Reshaping a nanobody interface on a group II intron maturase domain

The nanobody covers a mostly helical surface of a bacterial group II intron maturase-specific domain-containing protein. This surface offers aromatic and leucine side chains for packing, glutamines for hydrogen bonding, a positively charged lysine and arginine pair, and a C-terminal loop.

Target sequence: MSNKATKSICDTMRQWKLHRRTDKSLDELAQRINPVVRGWINYYGHFHKSALYRTFQHLNNILARWASRKYKRLRGHKRRAFLWLQCIAHRQRRLFAHWQLSQAKAGQ

Starting nanobody: DVQLVESGGGLVQPGGSLRLSCAASGRTISTYVMGWFRQAPGKAREFVVAINGDGHTTDAVSLEGRFTISRDNAKNTVYLQINSLRPEDTAVYYCASSALNWYFLGDDDELYDYWGQGTLVTVSS

A model of the two together, with the target as the first chain:
């Protein structure tokens, strides 16, 4: 995956401003972005796994930041927000398209 | 109770190599993110390299690939291989562990819940 393609993906994710959409549920965020994320997986996923994987780690950081802004008990607690998101991803692996690429077993 | 014990630090010459070890107890390292950080005197602690539960590694771009993490699940131990050592690599090196085990960047020290006491690496100038 070229540096331009990686930058374009990261720019697109940044433009979504998901961290500011605390009026939305996690399901609503997934419905909004999954078609685009599936497109990236289909286009890049066969030959560019490492670069795509790093990009999706960034997407999970954005989602965790969103969670820490939406929920009072997670506010100011980045690690708790990431653990909260991991728990959901373990239980609902199909919720976000990029969550289906991991082969590691979730903790818990 | 998780404990992490680093070892293998010491004095080395520029251009040399060193392997650090981090023996873990109380947590099975094969399913969690394990990372290496370092702190030079008077500087903030900085990310070096991490490995997650699916075996993917992330390293600090500024370190130019000179640092490699690996693990031995049978010994519950992670390693840091440091190559082409430079005087600016002089620091206390810390092993860290996180309950995260998935698609997360391992470069943020706030995400780690257990830390070792560190091992000093000194590169002569």
């Amino acid at each position: 995956m070229s540096n331009k393609a990686t930058k374009s993906i990261c720019d697109t994710m940044r433009q979504w401003k998901l961290h500011r959409r605390t009026d939305k549920s996690l399901d609503e965020l997934a419905q909004r972005i999954n078609p685009v994320v599936r497109g990236w997986i289909n286009y890049y996923g066969h030959f560019h796994k490492s670069a795509l994987y790093r990009t999706f780690q960034h997407l999970n950081n954005i989602l965790a930041r969103w969670a820490s802004r939406k929920y009072k008990r997670l506010r100011g607690h980045k690690r708790r927000a990431f653990l909260w998101l991991q728990c959901i991803a373990h239980r609902q692996r199909r919720l976000f398209a990029h969550w289906q690429l991991s082969q590691a077993k979730a903790g818990q | 109770d998780v404990q992490l014990v680093e070892s293998g630090g010491g004095l080395v010459q520029p251009g040399g190599s060193l392997r650090l070890s981090c023996a873990a107890s109380g947590r099975t390292i094969s399913t969690y993110v394990m990372g290496w950080f370092r702190q030079a005197p008077g500087k903030a602690r900085e990310f070096v390299v991490a490995i997650n539960g699916d075996g993917h590694t992330t390293d600090a771009v500024s370190l130019e690939g000179r640092f490699t993490i690996s693990r031995d699940n049978a010994k519950n131990t992670v390693y840091l291989q440091i190559n082409s050592l430079r005087p600016e690599d002089t620091a206390v090196y810390y092993c860290a562990s996180s309950a995260l085990n998935w698609y997360f960047l391992g470069d943020d020290d706030e995400l780690y819940d257990y830390w070792g006491q560190g091992t000093l690496v000194t590169v002569s100038s």

All structures and outcomes here are computed, so every effect on binding is a prediction rather than a measurement. Numbering runs sequentially along each chain and follows no antibody scheme. Each mutant is compared with the current lead, initially the starting nanobody.

A99S, in CDR3, leaves predicted affinity about the same. The alanine's backbone hydrogen bond to target Gln86 gives way to glancing contact with Leu83 and Gln86, while binder Asp54 gains contacts with target Ser102 and Ala104. These changes may offset each other, and the alanine stays.

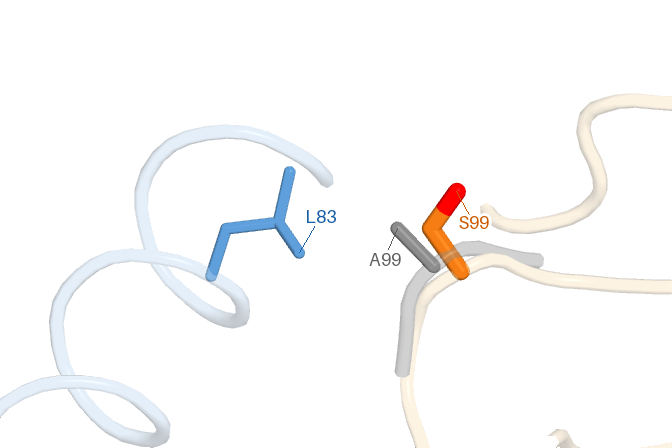
A99S beside target Leu83, with the old side chain gray, the new one orange and target residues blue. Only one of the repeated predictions is pictured each time, with dashes for its possible hydrogen bonds; the description keeps to bonds found in a majority of the models.

F104I, also in CDR3, weakens predicted binding. The phenylalanine lies against target Asn60, Phe82, Leu85 and Gln86, and its backbone bonds to Gln57. The mutant cannot be placed reliably, but a smaller, branched side chain may fill this patch poorly.

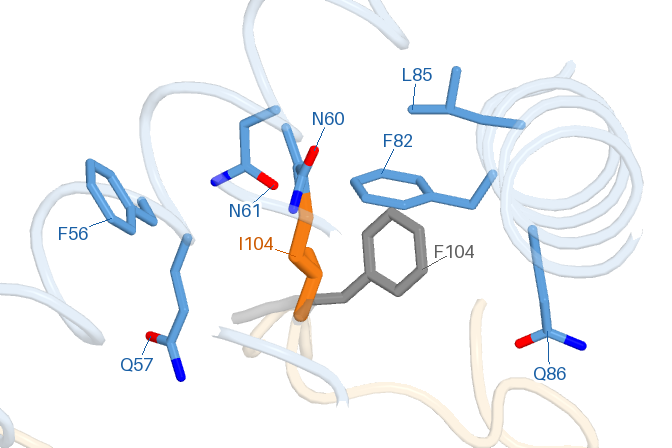
F104I with target Gln57, Asn60, Phe82, Leu85 and Gln86.

With Y112W in CDR3, predicted affinity decreases. The tyrosine only grazes target Arg79, and the mutant's binding geometry is uncertain, so the contacts do not explain the loss.

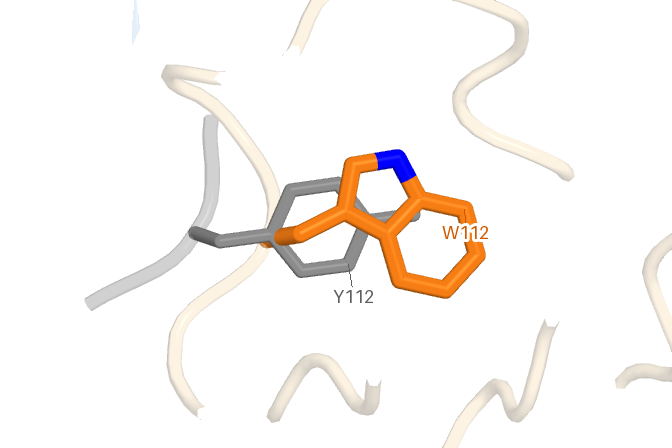
Y112W, with no target residue close enough to be drawn.

T58N, in CDR2, gives a predicted loss. The threonine makes only marginal contact with target Arg54 and Gln57. Without a dependable model of the mutant complex, the cause remains open.

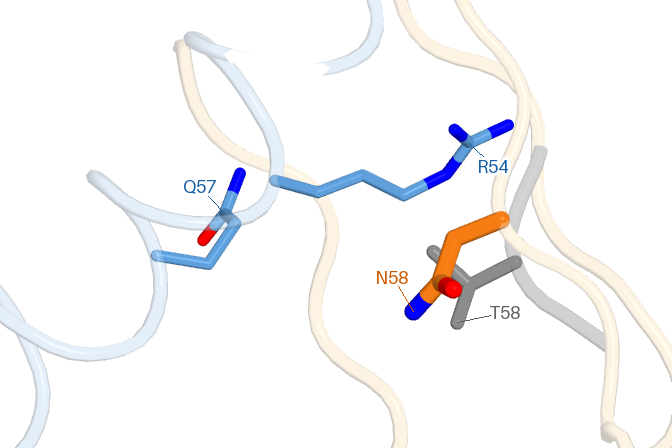
T58N near target Arg54 and Gln57.

Y112F lowers predicted affinity and yields no reliable pose. It removes only the hydroxyl from a residue at the edge of the interface. Since tryptophan also fares worse, tyrosine may help support the shape of CDR3.

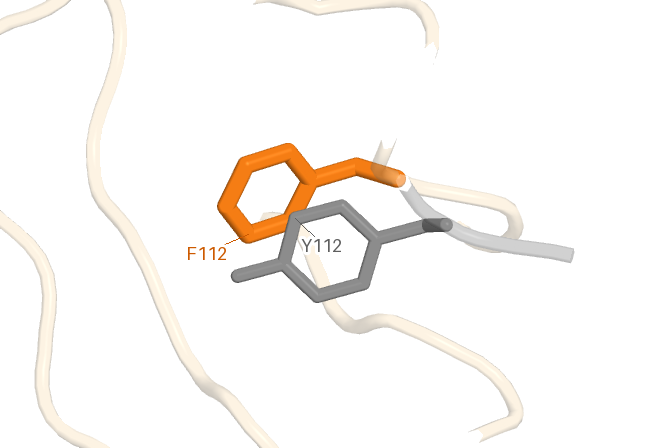
Y112F, with no target residue within drawing range.

Y103K, in CDR3, makes predicted binding weaker. The tyrosine contacts target Tyr53, His98, Trp99 and Ser102 and hydrogen bonds to the Ser102 backbone. The mutant's placement is uncertain, but a flexible, charged lysine is plausibly a poor substitute among these rings.

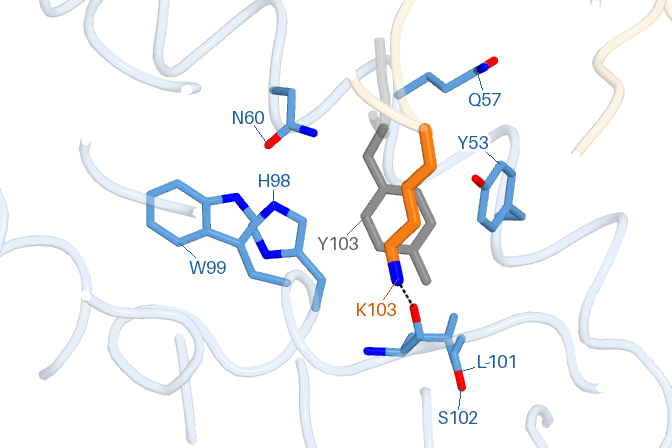
Y103K with target Tyr53, His98, Trp99 and Ser102.

For D108L in CDR3, the result is a predicted loss. The aspartate forms a salt bridge with target Lys78, which neutral leucine cannot do. That is a likely cause, although no trustworthy mutant pose confirms it.

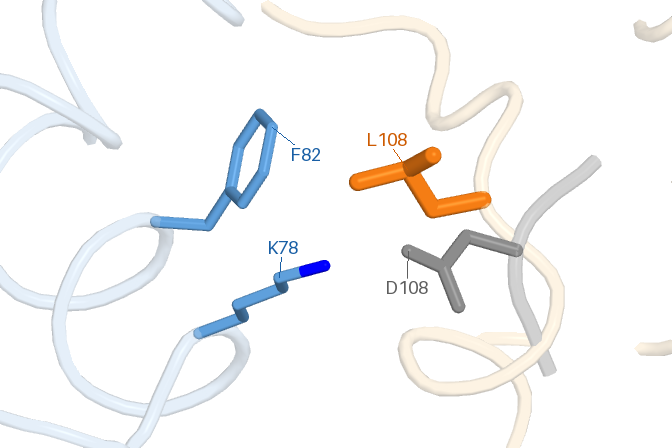
D108L beside target Lys78 and Phe82.

D113Y, near the end of CDR3, decreases predicted affinity. It removes the salt bridge to target Arg79 and leaves the pose uncertain. Together with D108L, it suggests that this basic patch prefers acidic partners.

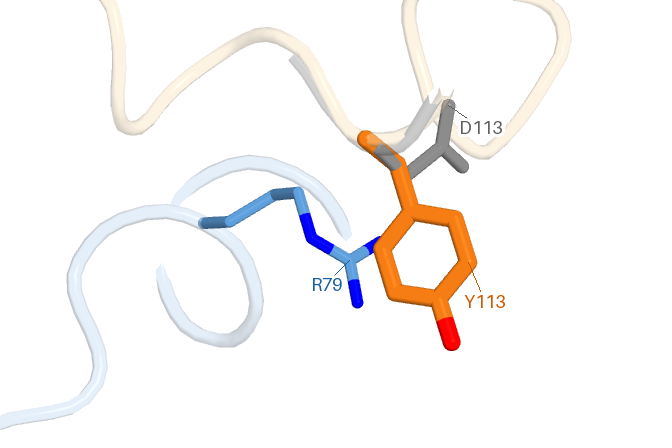
D113Y near target Arg79, with the mutant laid onto the earlier design's pose.

N101T, in CDR3, increases predicted affinity. The backbone hydrogen bond to target Gln86 survives, while a bond to the target Lys105 backbone is exchanged for bonds to Gln86 and His90. Threonine's hydroxyl, held close to the main chain, seems well placed for this helix. Binder Asp54 also gains contacts with target Ser102 and Ala104, though these appear in A99S without a net benefit. This mutant becomes the current lead.

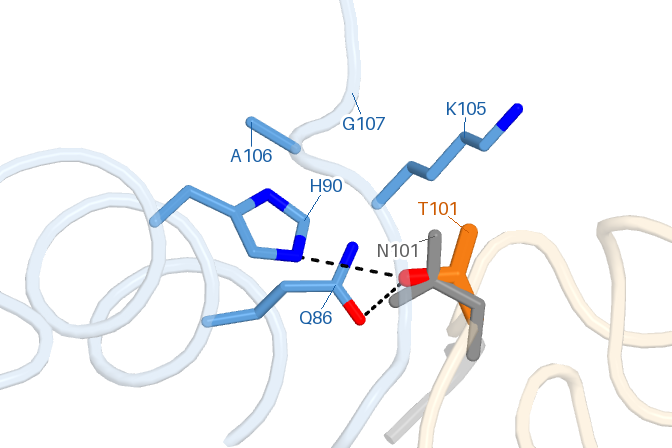
N101T with target Gln86, His90 and Lys105.

H56Q, in CDR2, brings weaker predicted binding. Glutamine keeps the histidine's contact with target Tyr53 and adds a hydrogen bond to Gln103. Despite some other new contacts, binder Leu100 loses target Leu83, and binder Trp102 loses target Gln86 and Trp99. The lost packing may outweigh the added bond.

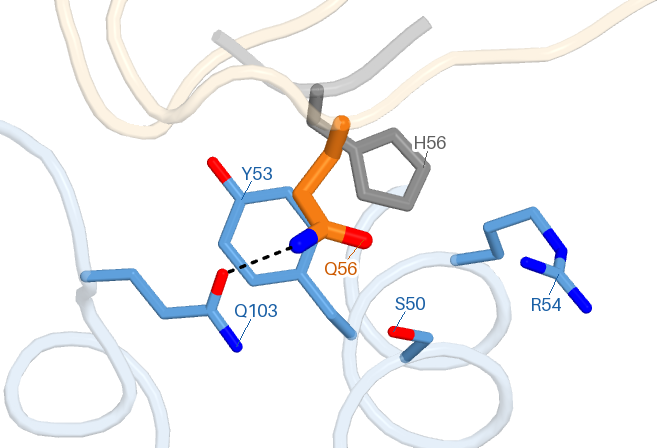
H56Q with target Ser50, Tyr53, Arg54 and Gln103.

D107R, a charge reversal in CDR3, produces a predicted loss. Neither side chain contacts the target consistently, so the effect is probably indirect. Binder Asp54 and Trp102 lose contacts, and added positive charge may be unfavorable near a basic target.

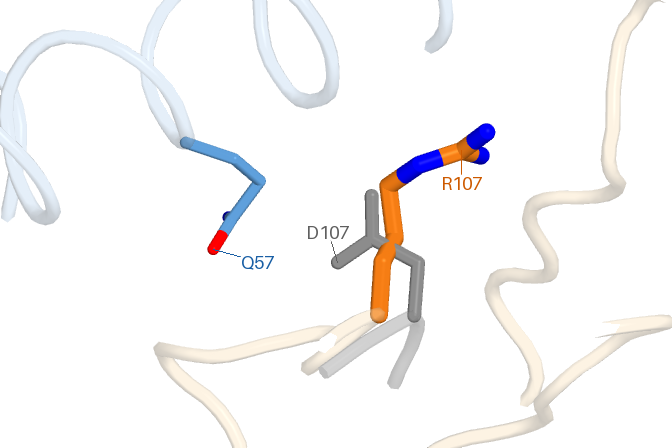
D107R near target Gln57.

Y103F gives a large predicted gain. In the current lead, binder Tyr103 rests against target Tyr53 and Gln57. Phenylalanine instead occupies the target patch of Asn60, Phe82, Leu85 and Gln86, while its neighbor Phe104 leaves that patch for target Tyr53, Arg54 and Gln57. The two rings effectively trade places, and the backbone of binder Trp102 gains a hydrogen bond to target Tyr53.

Burying a hydroxyl without a bonding partner is costly, so removing it may let the ring settle against the nonpolar side chains. N101T/Y103F becomes the current lead.

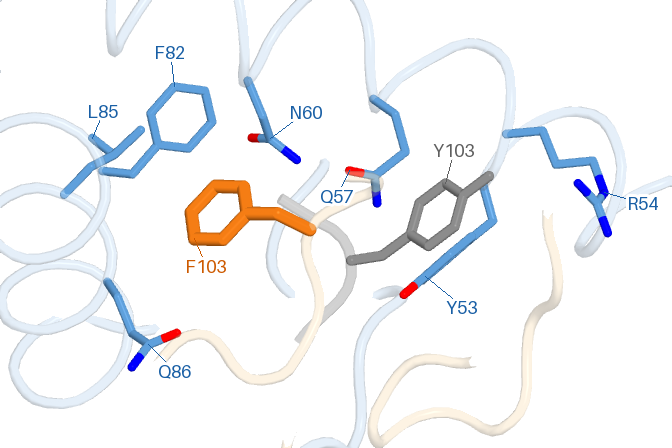
Y103F with target Tyr53, Gln57, Asn60, Phe82, Leu85 and Gln86.

With F104L, predicted affinity decreases sharply. Leucine keeps the backbone bond to target Gln57 but contacts Phe82 in place of Tyr53 and Arg54, and binder Asp54 loses contacts too. Both aliphatic replacements at this position fare worse, in different leads, which suggests that a broad, flat ring matters.

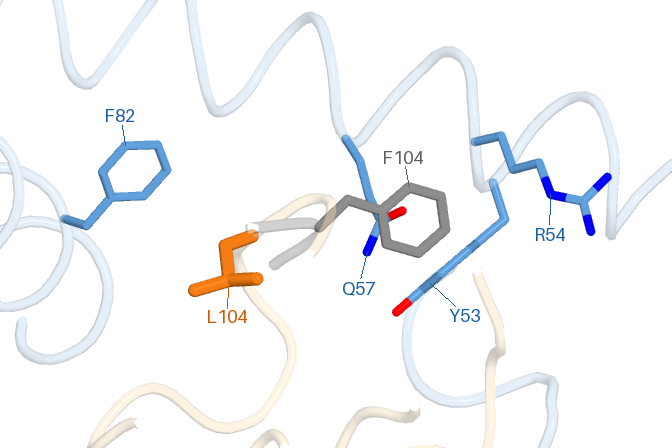
F104L with target Tyr53, Arg54, Gln57 and Phe82.

E110Y, in CDR3, makes predicted binding much weaker. Glutamate lies against target Lys78, and tyrosine adds packing and a backbone hydrogen bond with Arg79. However, the nanobody shifts, and its Asp54 loses contacts with target Tyr53 and Ser102. The new contacts apparently cannot repay the displacement or the missing negative charge.

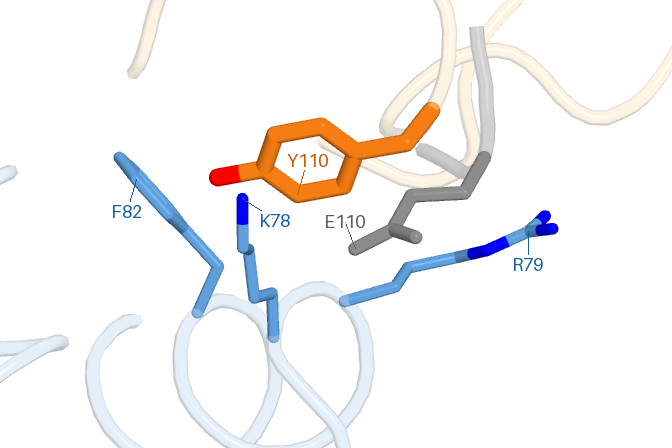
E110Y beside target Lys78, Arg79 and Phe82.

N52H, in CDR2, lowers predicted affinity. Both residues hydrogen bond to target Tyr53, but nearby binder Asp54 loses its bonds to the backbone of target Gln103 and Ala104. The bulkier histidine may preserve its own contact while disturbing a neighbor's.

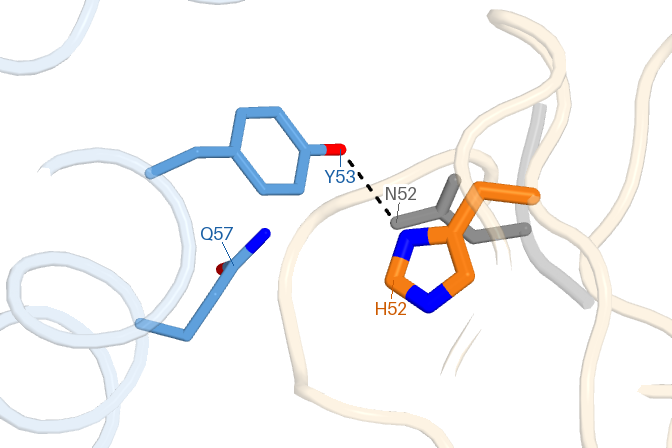
N52H near target Tyr53 and Gln57.

F103N causes a large predicted loss. Asparagine gives up the ring's packing against target Phe82, Leu85 and Gln86 and only brushes Gln57, Asn60 and Ser102. Alongside the tyrosine and lysine results, this points to a preference for a large, nonpolar ring.

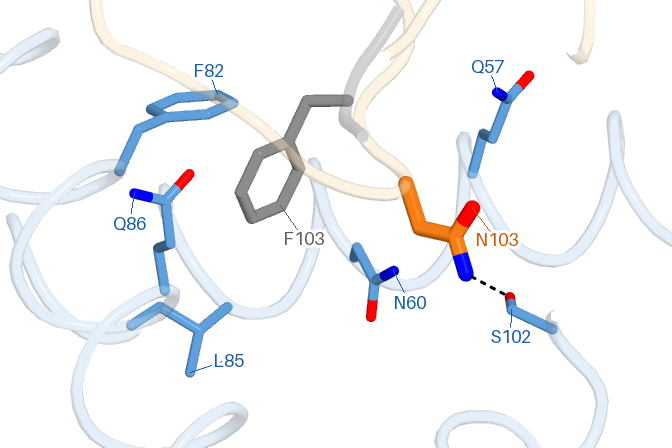
F103N with target Asn60, Phe82, Leu85 and Gln86.

H56G weakens predicted binding. The histidine sits against target Ser50 and Tyr53, whereas glycine makes no lasting contact, and binder Asp54 also loses its hold on Tyr53. Since glutamine falls short as well, the histidine ring may help seat CDR2.

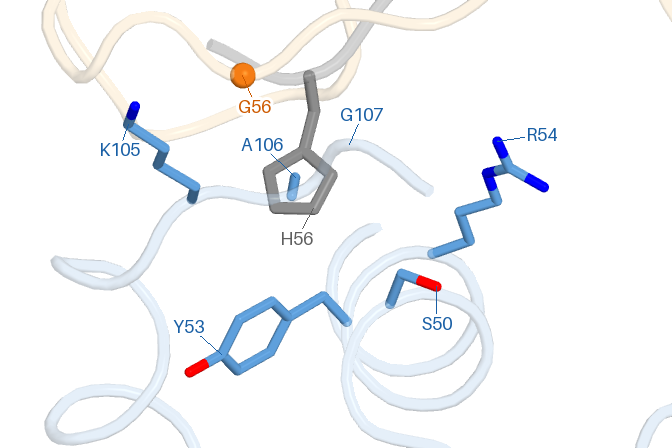
H56G with target Ser50, Tyr53 and Arg54.

For Y32L in CDR1, predicted affinity falls steeply. The tyrosine lies against target Gly107 and hydrogen bonds to the Gln108 backbone. Leucine, shorter and without a hydroxyl, keeps neither contact. Binder Asp54 also loses contacts with target Ser102 and Gln103, suggesting a looser hold along the C-terminal loop.

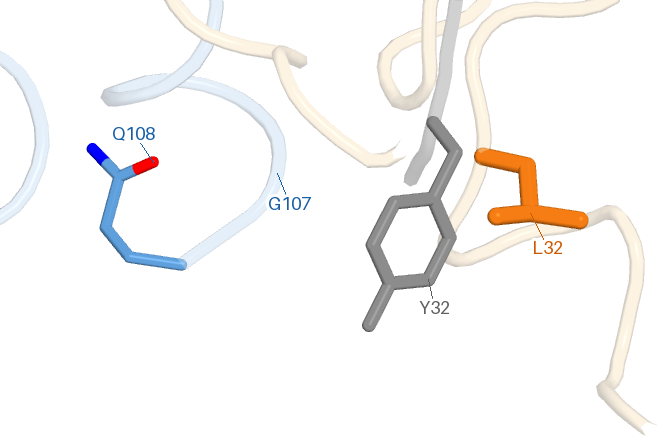
Y32L beside target Gly107 and Gln108.

G53D, in CDR2, leads to much weaker predicted binding. The glycine lightly touches target Ala104, and the mutant has no dependable pose. There may be too little room for a side chain, or the turn may need glycine's backbone freedom.

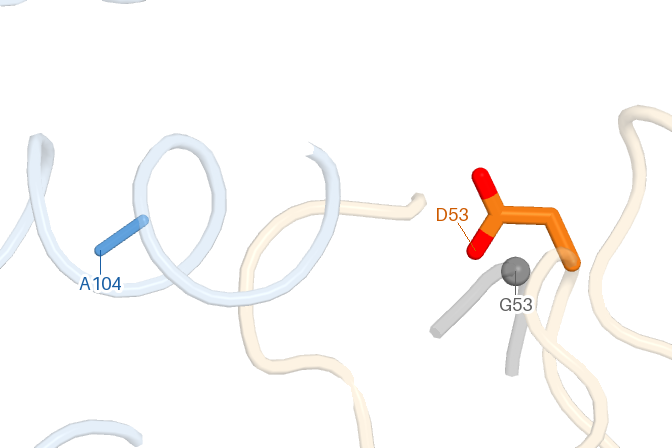
G53D near target Ala104.

The best design overall is N101T/Y103F, with much stronger predicted binding than the starting nanobody and a confidently modeled interface.

Final nanobody: DVQLVESGGGLVQPGGSLRLSCAASGRTISTYVMGWFRQAPGKAREFVVAINGDGHTTDAVSLEGRFTISRDNAKNTVYLQINSLRPEDTAVYYCASSALTWFFLGDDDELYDYWGQGTLVTVSS

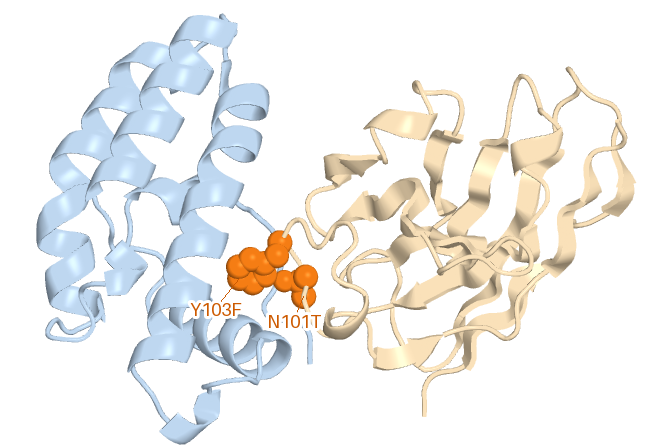
The final complex, with the target pale blue, the nanobody pale orange and the side chains changed by N101T/Y103F as orange spheres.

For this target, the predictions favor an aromatic CDR3 core: binder Phe103 against target Phe82 and Leu85, and binder Phe104 against target Tyr53, Arg54 and Gln57. Beside them, a small hydroxyl-bearing threonine at binder position 101 suits target Gln86. Binder Leu100, Trp102 and Leu111 add packing, though no substitution tests them. Acidic side chains are favored at binder positions 108, 110 and 113, facing target Lys78 and Arg79.

Around that core, the models favor binder Tyr32 at the target's C terminus and a CDR2 that keeps Asn52, Gly53 and His56, with Asp54 bonding to target Tyr53 and the terminal loop. They argue against polar side chains at binder position 103, aliphatic ones at 104, removing the CDR3 acids, and assuming that peripheral residues such as binder Thr58 and Tyr112 are free to change.